Mutating a minibinder against a bacterial lysozyme

The target was a bacterial lysozyme: MARLTASLAGGTNVLAFLDMLAWLEGTDHPRQPTKDQCYDVILGGASFTGYADHLRRLVDLPRLGIKSTAAGRYQLLSRYWDSYRKSLKLEGGFPPENQDRVAIQQIRERRALADIKAGRIPHAINKCWSIWASLPGAGYGQNEHSLDDLLAHYVAVGGRLA

The starting binder was: GDDDDEEDDYVSLELLKRLYRLAREVYRKAKKNKKMAKELRELMRIFRRLIRYAENGGTVPSQSLVRALVILYTIIKQIDQ

All structures and binding effects below were computed rather than measured, so however plausible, they remain predictions.

1. Glu7Ala, Asp9Pro, Ser64Ala and Tyr73Glu together left predicted affinity about the same as the starting binder's. In the binder's N-terminal loop, Ala7 lost hydrogen bonds to the target's Ser68 and Thr69, and Pro9 lost a salt bridge to its Arg79. On helix 3, Ala64 kept a backbone bond to lysozyme's Ala133, while Glu73 gained a salt bridge to its Arg63. Gains and losses may have cancelled, and the start remained the parent sequence.

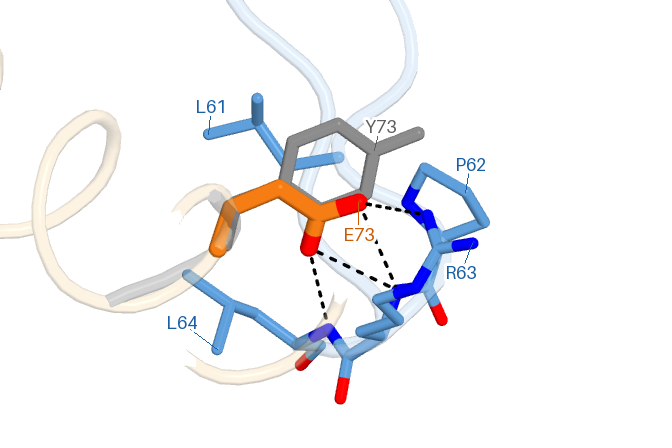
Tyr73Glu beside Leu61, Pro62, Arg63 and Leu64, with the old side chain gray, the new one orange and the target's residues blue. Each close-up shows one of several predicted models, with close polar atoms joined by dashes; the text goes by what most predictions agree on, which may be fewer bonds.

2. Glu6Asp, Ala23Ser, Glu39His and Tyr73Glu were predicted to boost binding. Tyr73 had simply rested against the target's Leu61, Pro62 and Leu64, whereas glutamate paired with the positive Arg63 and hydrogen-bonded to the backbone of Arg63 and Leu64. Binder Asp6 settled against lysozyme's Leu58, while Ser23 and His39, on helices 1 and 2, made no lasting contact. Glu73 was a plausible contributor, though never tested alone. This became the parent sequence.

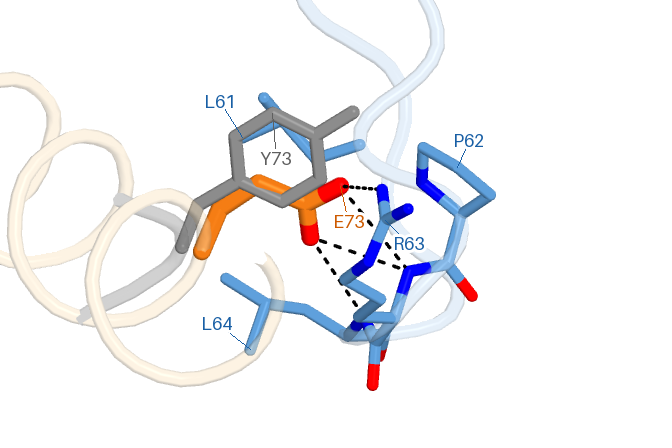
Tyr73Glu with target residues Leu61, Pro62, Arg63 and Leu64.

3. Predicted affinity was lower with Glu42Gln, Leu50Ile, Tyr53Leu and Ser62Leu. On helix 2, Ile50 lost the target's Ala133, and Leu53 lost the tyrosine's contacts with Trp129 and Ser130. On helix 3, Leu62 exchanged a backbone bond to lysozyme's Tyr80 for contact with Leu77. Position 42 had hardly been engaged, so thinner packing around the target's tryptophan was a likelier cause.

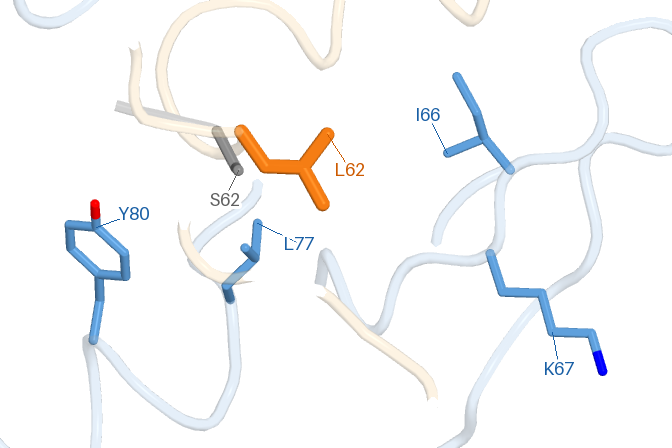
Ser62Leu with target residues Ile66, Lys67, Leu77 and Tyr80.

4. Asp8Ser and Asp9Pro, both in the loop, made little difference to predicted affinity. Position 8 only grazed the target either way. Proline gave up the salt bridge to lysozyme's Arg79 but lay against Arg79 and Tyr80 and kept the backbone bond to Tyr80, suggesting that the charge pair was dispensable. The parent sequence stayed.

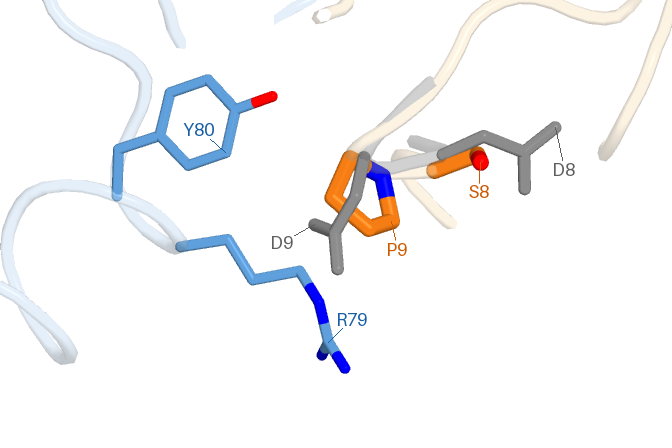
Asp9Pro and Asp8Ser near the target's Arg79 and Tyr80.

5. Leu50Asn, Tyr53Met, Leu72Gly and Lys77Gly were predicted to diminish binding sharply. Met53 preserved the tyrosine's contacts, but polar Asn50 lost the packing against the target's Trp129 and Ala133. The glycines all but let go of its Leu64 and Arg63, and, being flexible, may also have destabilized helix 3.

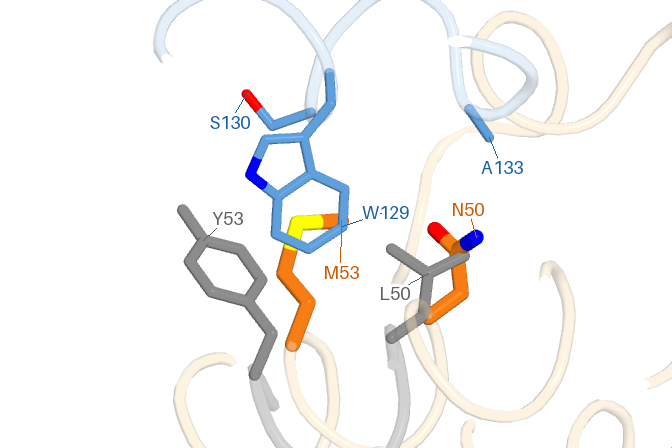
Tyr53Met and Leu50Asn beside the target's Trp129, Ser130 and Ala133.

6. With Arg18Gln and Ala68Gln, predicted affinity was essentially unchanged. Helix 1 lost the arginine's hydrogen bond to the target's Leu64 backbone, while Gln68 on helix 3 reached its Ser134. One polar contact may have compensated for the other, and neither mutation was kept.

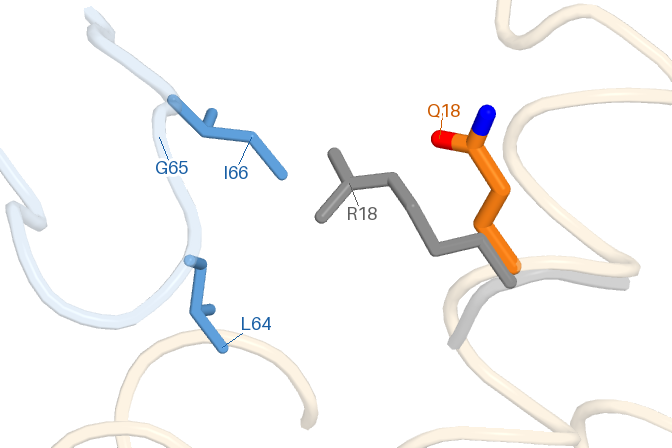
Arg18Gln near the target's Leu64, Gly65 and Ile66.

7. The candidate carrying Glu7Ala and Glu42Asn had lower predicted affinity. Glu7 had tied the loop to the target's Ser68 and Thr69 through hydrogen bonds that a methyl group cannot make. Position 42 only brushed lysozyme's Asn143 before and after, which pointed to the loop as the more probable cause.

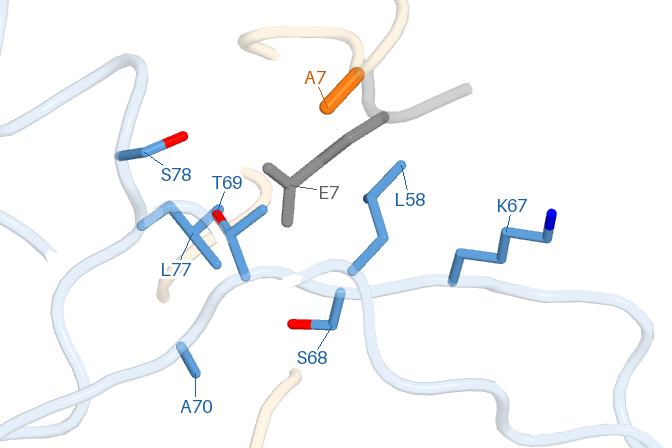
Glu7Ala with the target's Ser68, Thr69 and Leu77.

8. Combining Glu7Ala, Arg49Lys, Ser64Ala and Ile76Val was predicted to diminish binding. Ala7 again lost its hold, and Lys49 on helix 2 stayed against the target's Trp129 without the arginine's bonds to the Ala133 and Leu135 backbone. Ala64 and Val76 on helix 3 kept their partners, so the missing hydrogen bonds offered the simplest explanation.

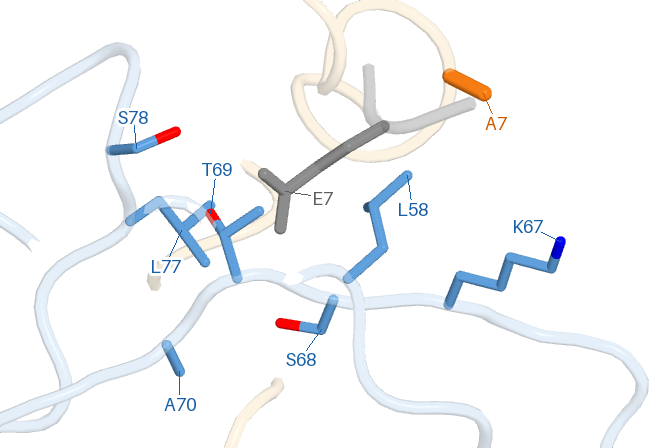
Glu7Ala shown with the target's Lys67, Ser68, Thr69 and Leu77.

9. Arg49Ile with Glu73Asp gave lower predicted affinity. Isoleucine still touched the target's Trp129, but its side chain could not hydrogen-bond to the nearby backbone. Asp73 kept the salt bridge to lysozyme's Arg63 yet, one carbon shorter, lost the backbone bonds to Arg63 and Leu64. Reach may have mattered as well as charge.

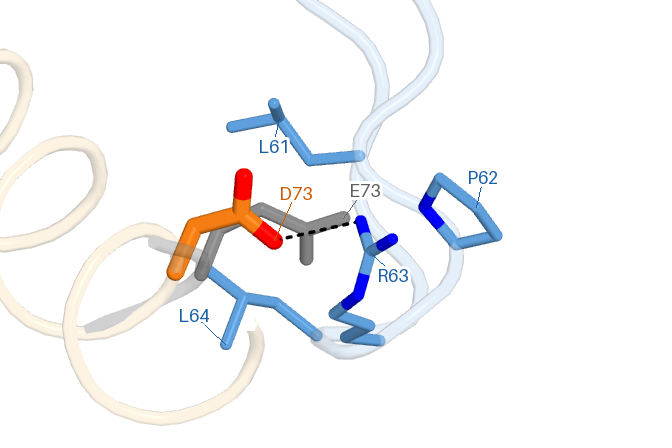
Glu73Asp beside the target's Leu61, Pro62, Arg63 and Leu64.

10. Predicted affinity was far lower after Leu69Ile and Ile76Glu, both on helix 3. Ile69 kept the target's Leu64 and Ile66 and added Leu61. Glu76 lay against its Arg63 without forming a salt bridge, while binder Asp80 gained one and Glu73 lost its own. Crowded negative charges or isoleucine's branching may have disturbed the fit, though the contacts did not fully explain so large a drop.

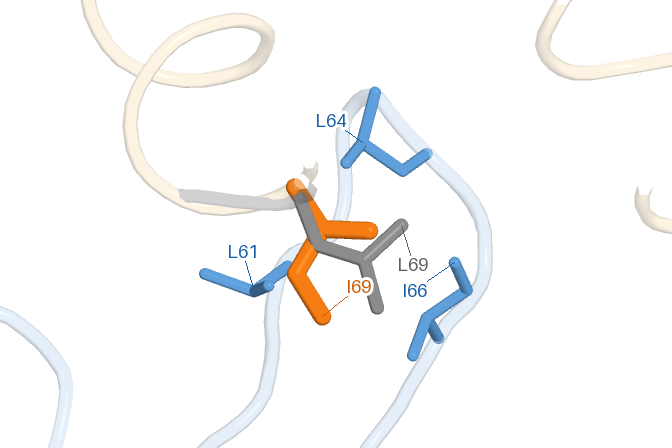
Leu69Ile among the target's Leu61, Leu64 and Ile66.

11. Leu19Val and Gln63Arg were predicted to diminish binding. Position 19 on helix 1 remained marginal. On helix 3, arginine traded the glutamine's hydrogen bond to the target's Gln106 for a salt bridge to Glu25 and backbone bonds to Tyr74, Gln75 and Ile131. The extra contacts looked favorable, but burying a large charged group may have cost more than they returned.

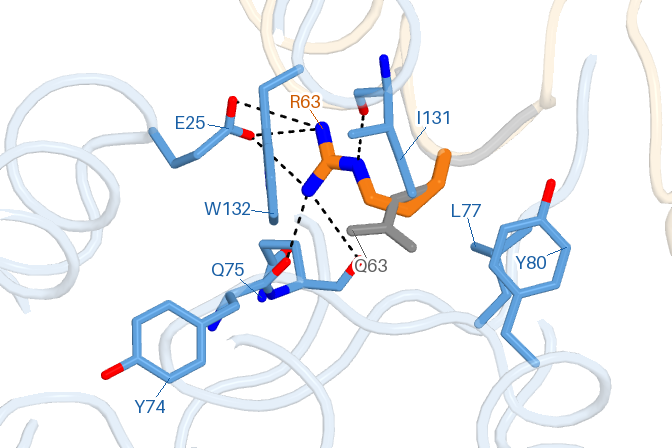
Gln63Arg with the target's Glu25, Tyr74, Gln75, Leu77, Tyr80, Ile131 and Trp132.

12. Arg67Gln and Ile76Phe, on helix 3, yielded lower predicted affinity. Gln67 stayed against the target's Glu25 and added a hydrogen bond to His29, while Phe76 still met its Arg63. The contacts showed no obvious loss, although removing a positive charge near Glu25 or adding a bulky ring could have hurt.

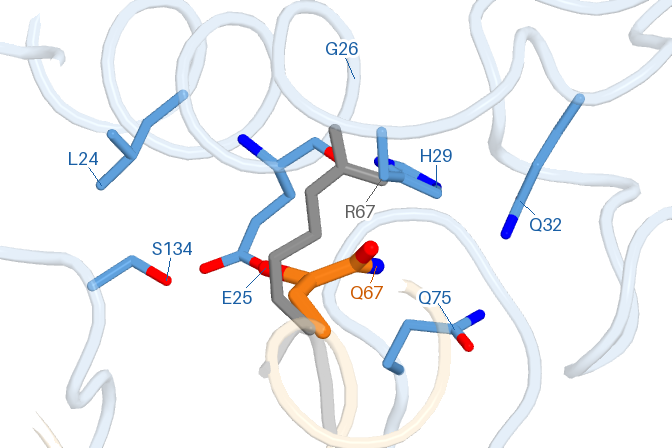
Arg67Gln near the target's Glu25 and His29.

13. Asp6Arg and Ser64Val were predicted to diminish binding greatly. Arg6 brought a positive charge close to the target's Arg79, inviting repulsion. Val64 touched more of lysozyme's Ser130 to Ala133 stretch than serine had, but binder Arg49 and Leu50 lost their hold on Ala133. The branched side chain may have wedged helix 2 away.

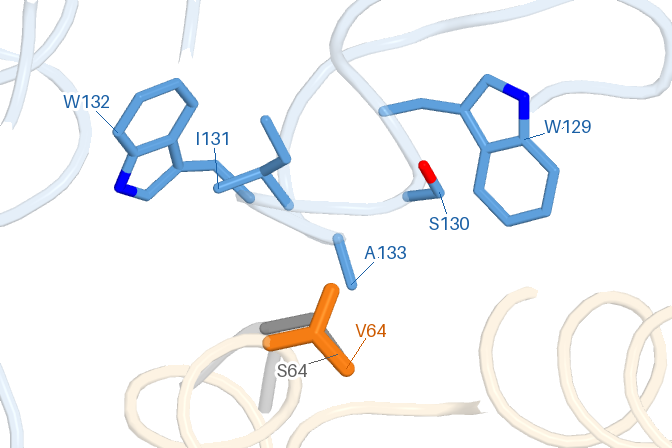
Ser64Val against the target's Ser130, Ile131, Trp132 and Ala133.

14. For Asp3Val and Asp5Leu, predicted affinity was higher. Neither loop aspartate had held a steady contact in the parent sequence. Now Val3 made backbone-to-backbone bonds with the target's Gly65 and Lys67, and Leu5 with Lys67, while binder Asp6 took over Glu7's bonds to lysozyme's Ser68 and Thr69. Valine and leucine suit extended chains better than aspartate, which may have helped the loop pair with this target strand. This became the parent sequence.

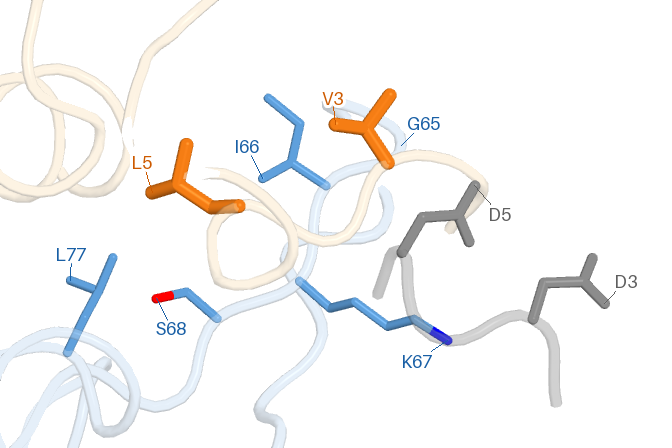
Asp5Leu and Asp3Val along the target's Gly65, Ile66, Lys67 and Ser68, with the old binder laid onto the new pose.

15. Arg67Leu and Leu72Met on helix 3 were predicted to diminish binding. They still touched the target's Glu25 and Leu64, respectively, so the contacts gave no explanation. As with glutamine earlier, position 67 had lost its positive charge beside an acidic residue, but again a second mutation clouded the picture.

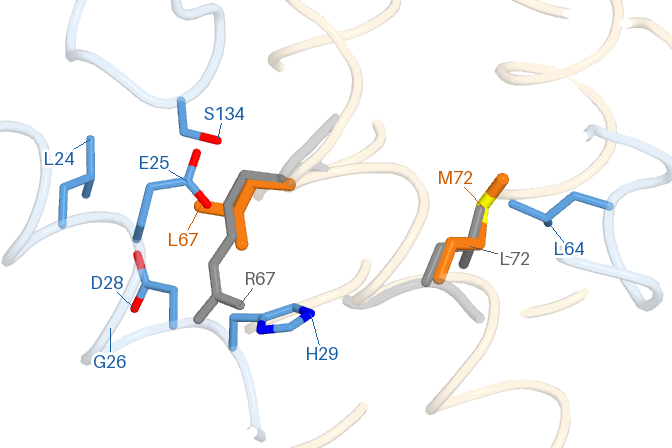
Arg67Leu and Leu72Met with the target's Glu25, His29 and Leu64.

16. Predicted affinity barely moved with Asp4Ile and Arg49Lys. Ile4 in the loop kept the target's Leu58 but lost Lys67. Lys49 retained lysozyme's Trp129 and, this time, the backbone bond to Leu135, losing only that to Ala133. A long, positive side chain seemed sufficient here, but the parent sequence was retained.

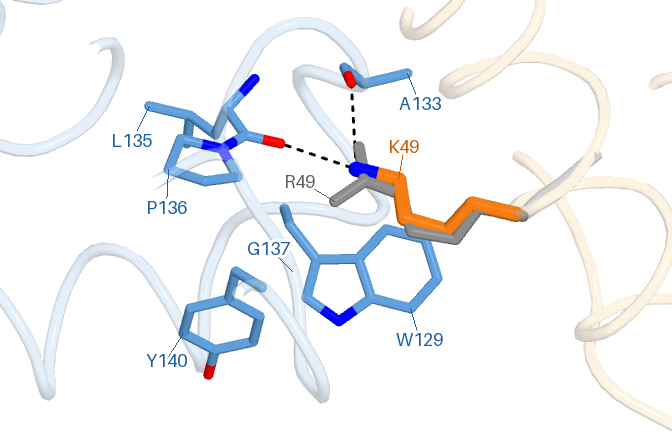
Arg49Lys beside the target's Trp129, Ala133 and Leu135.

17. Asp4Ile paired with Asp9Pro was predicted to leave binding much as it was. Ile4 matched the aspartate's contacts with the target's Leu58 and Lys67. Pro9 again dropped the salt bridge to its Arg79 while keeping the backbone bond to Tyr80. Neither loop charge appeared essential, and neither mutation was carried forward.

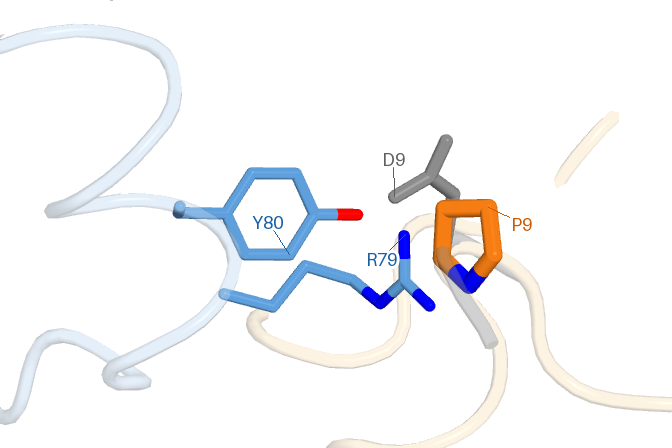
Asp9Pro beside the target's Arg79 and Tyr80.

18. Leu19Ile, Glu42Arg, Val66Glu and Leu69Ser gave far lower predicted affinity. Ile19 made no lasting contact, and Arg42 gained a salt bridge to the target's Asp28. On helix 3, Glu66 hydrogen-bonded to lysozyme's Ser68 but put a charge where valine had packed against Ala70 and Gln75, and small, polar Ser69 nearly lost Leu64 and Ile66. The loop's strand pairing also disappeared. The new polar contacts apparently could not offset these losses.

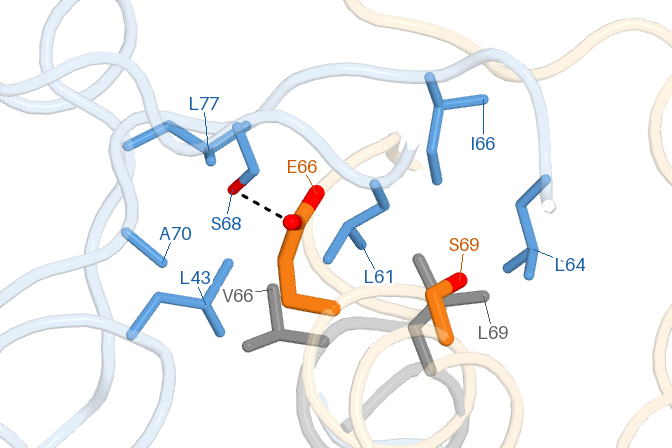
Val66Glu and Leu69Ser with the target's Leu61, Leu64, Ile66, Ser68, Ala70 and Leu77.

The best design was candidate 14, carrying Asp3Val, Asp5Leu, Glu6Asp, Ala23Ser, Glu39His and Tyr73Glu, with far higher predicted affinity than the start and a confidently modelled interface: GDVDLDEDDYVSLELLKRLYRLSREVYRKAKKNKKMAKHLRELMRIFRRLIRYAENGGTVPSQSLVRALVILETIIKQIDQ

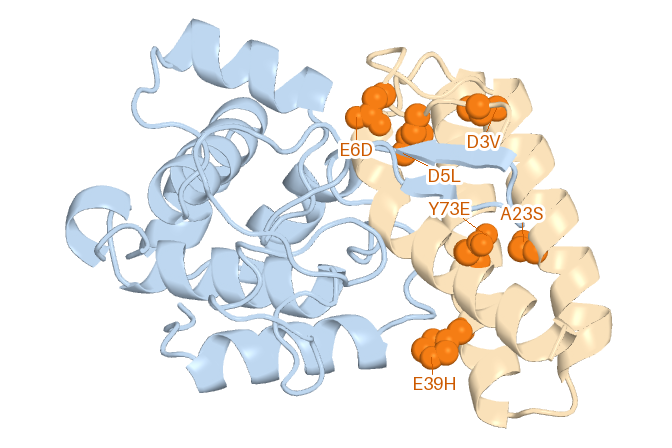
The final complex, with the target pale blue, the binder pale orange and side chains that differ from the start as orange spheres.

Although mutations always came in groups, the predictions favored a consistent pattern. Along the target's Gly65 to Thr69, they favored an extended binder loop, with valine and leucine at positions 3 and 5 and an acidic hydrogen-bonding residue at 6 or 7. Positions 4, 8 and 9 tolerated the substitutions tried.

On helix 3, they favored nonpolar Val66 against the target's Ala70, Leu69 and Leu72 against its Leu64, and Ile76 against its Arg63, with glutamate at 73 to reach both Arg63 and the adjacent backbone. The binder's neutral Gln63, small Ser64 and positive Arg67 were best left alone. On helix 2, lysozyme's Trp129 and Ala133 region suited Leu50, Tyr53 and a long, positive side chain at 49.

The largest predicted losses came in candidates with glycines in helix 3, polar residues at binder positions 50, 66 or 69, isoleucine at 69 with an acid at 76, or valine at 64 with a positive charge near the target's Arg79. The predictions favored avoiding these, even where they added contacts.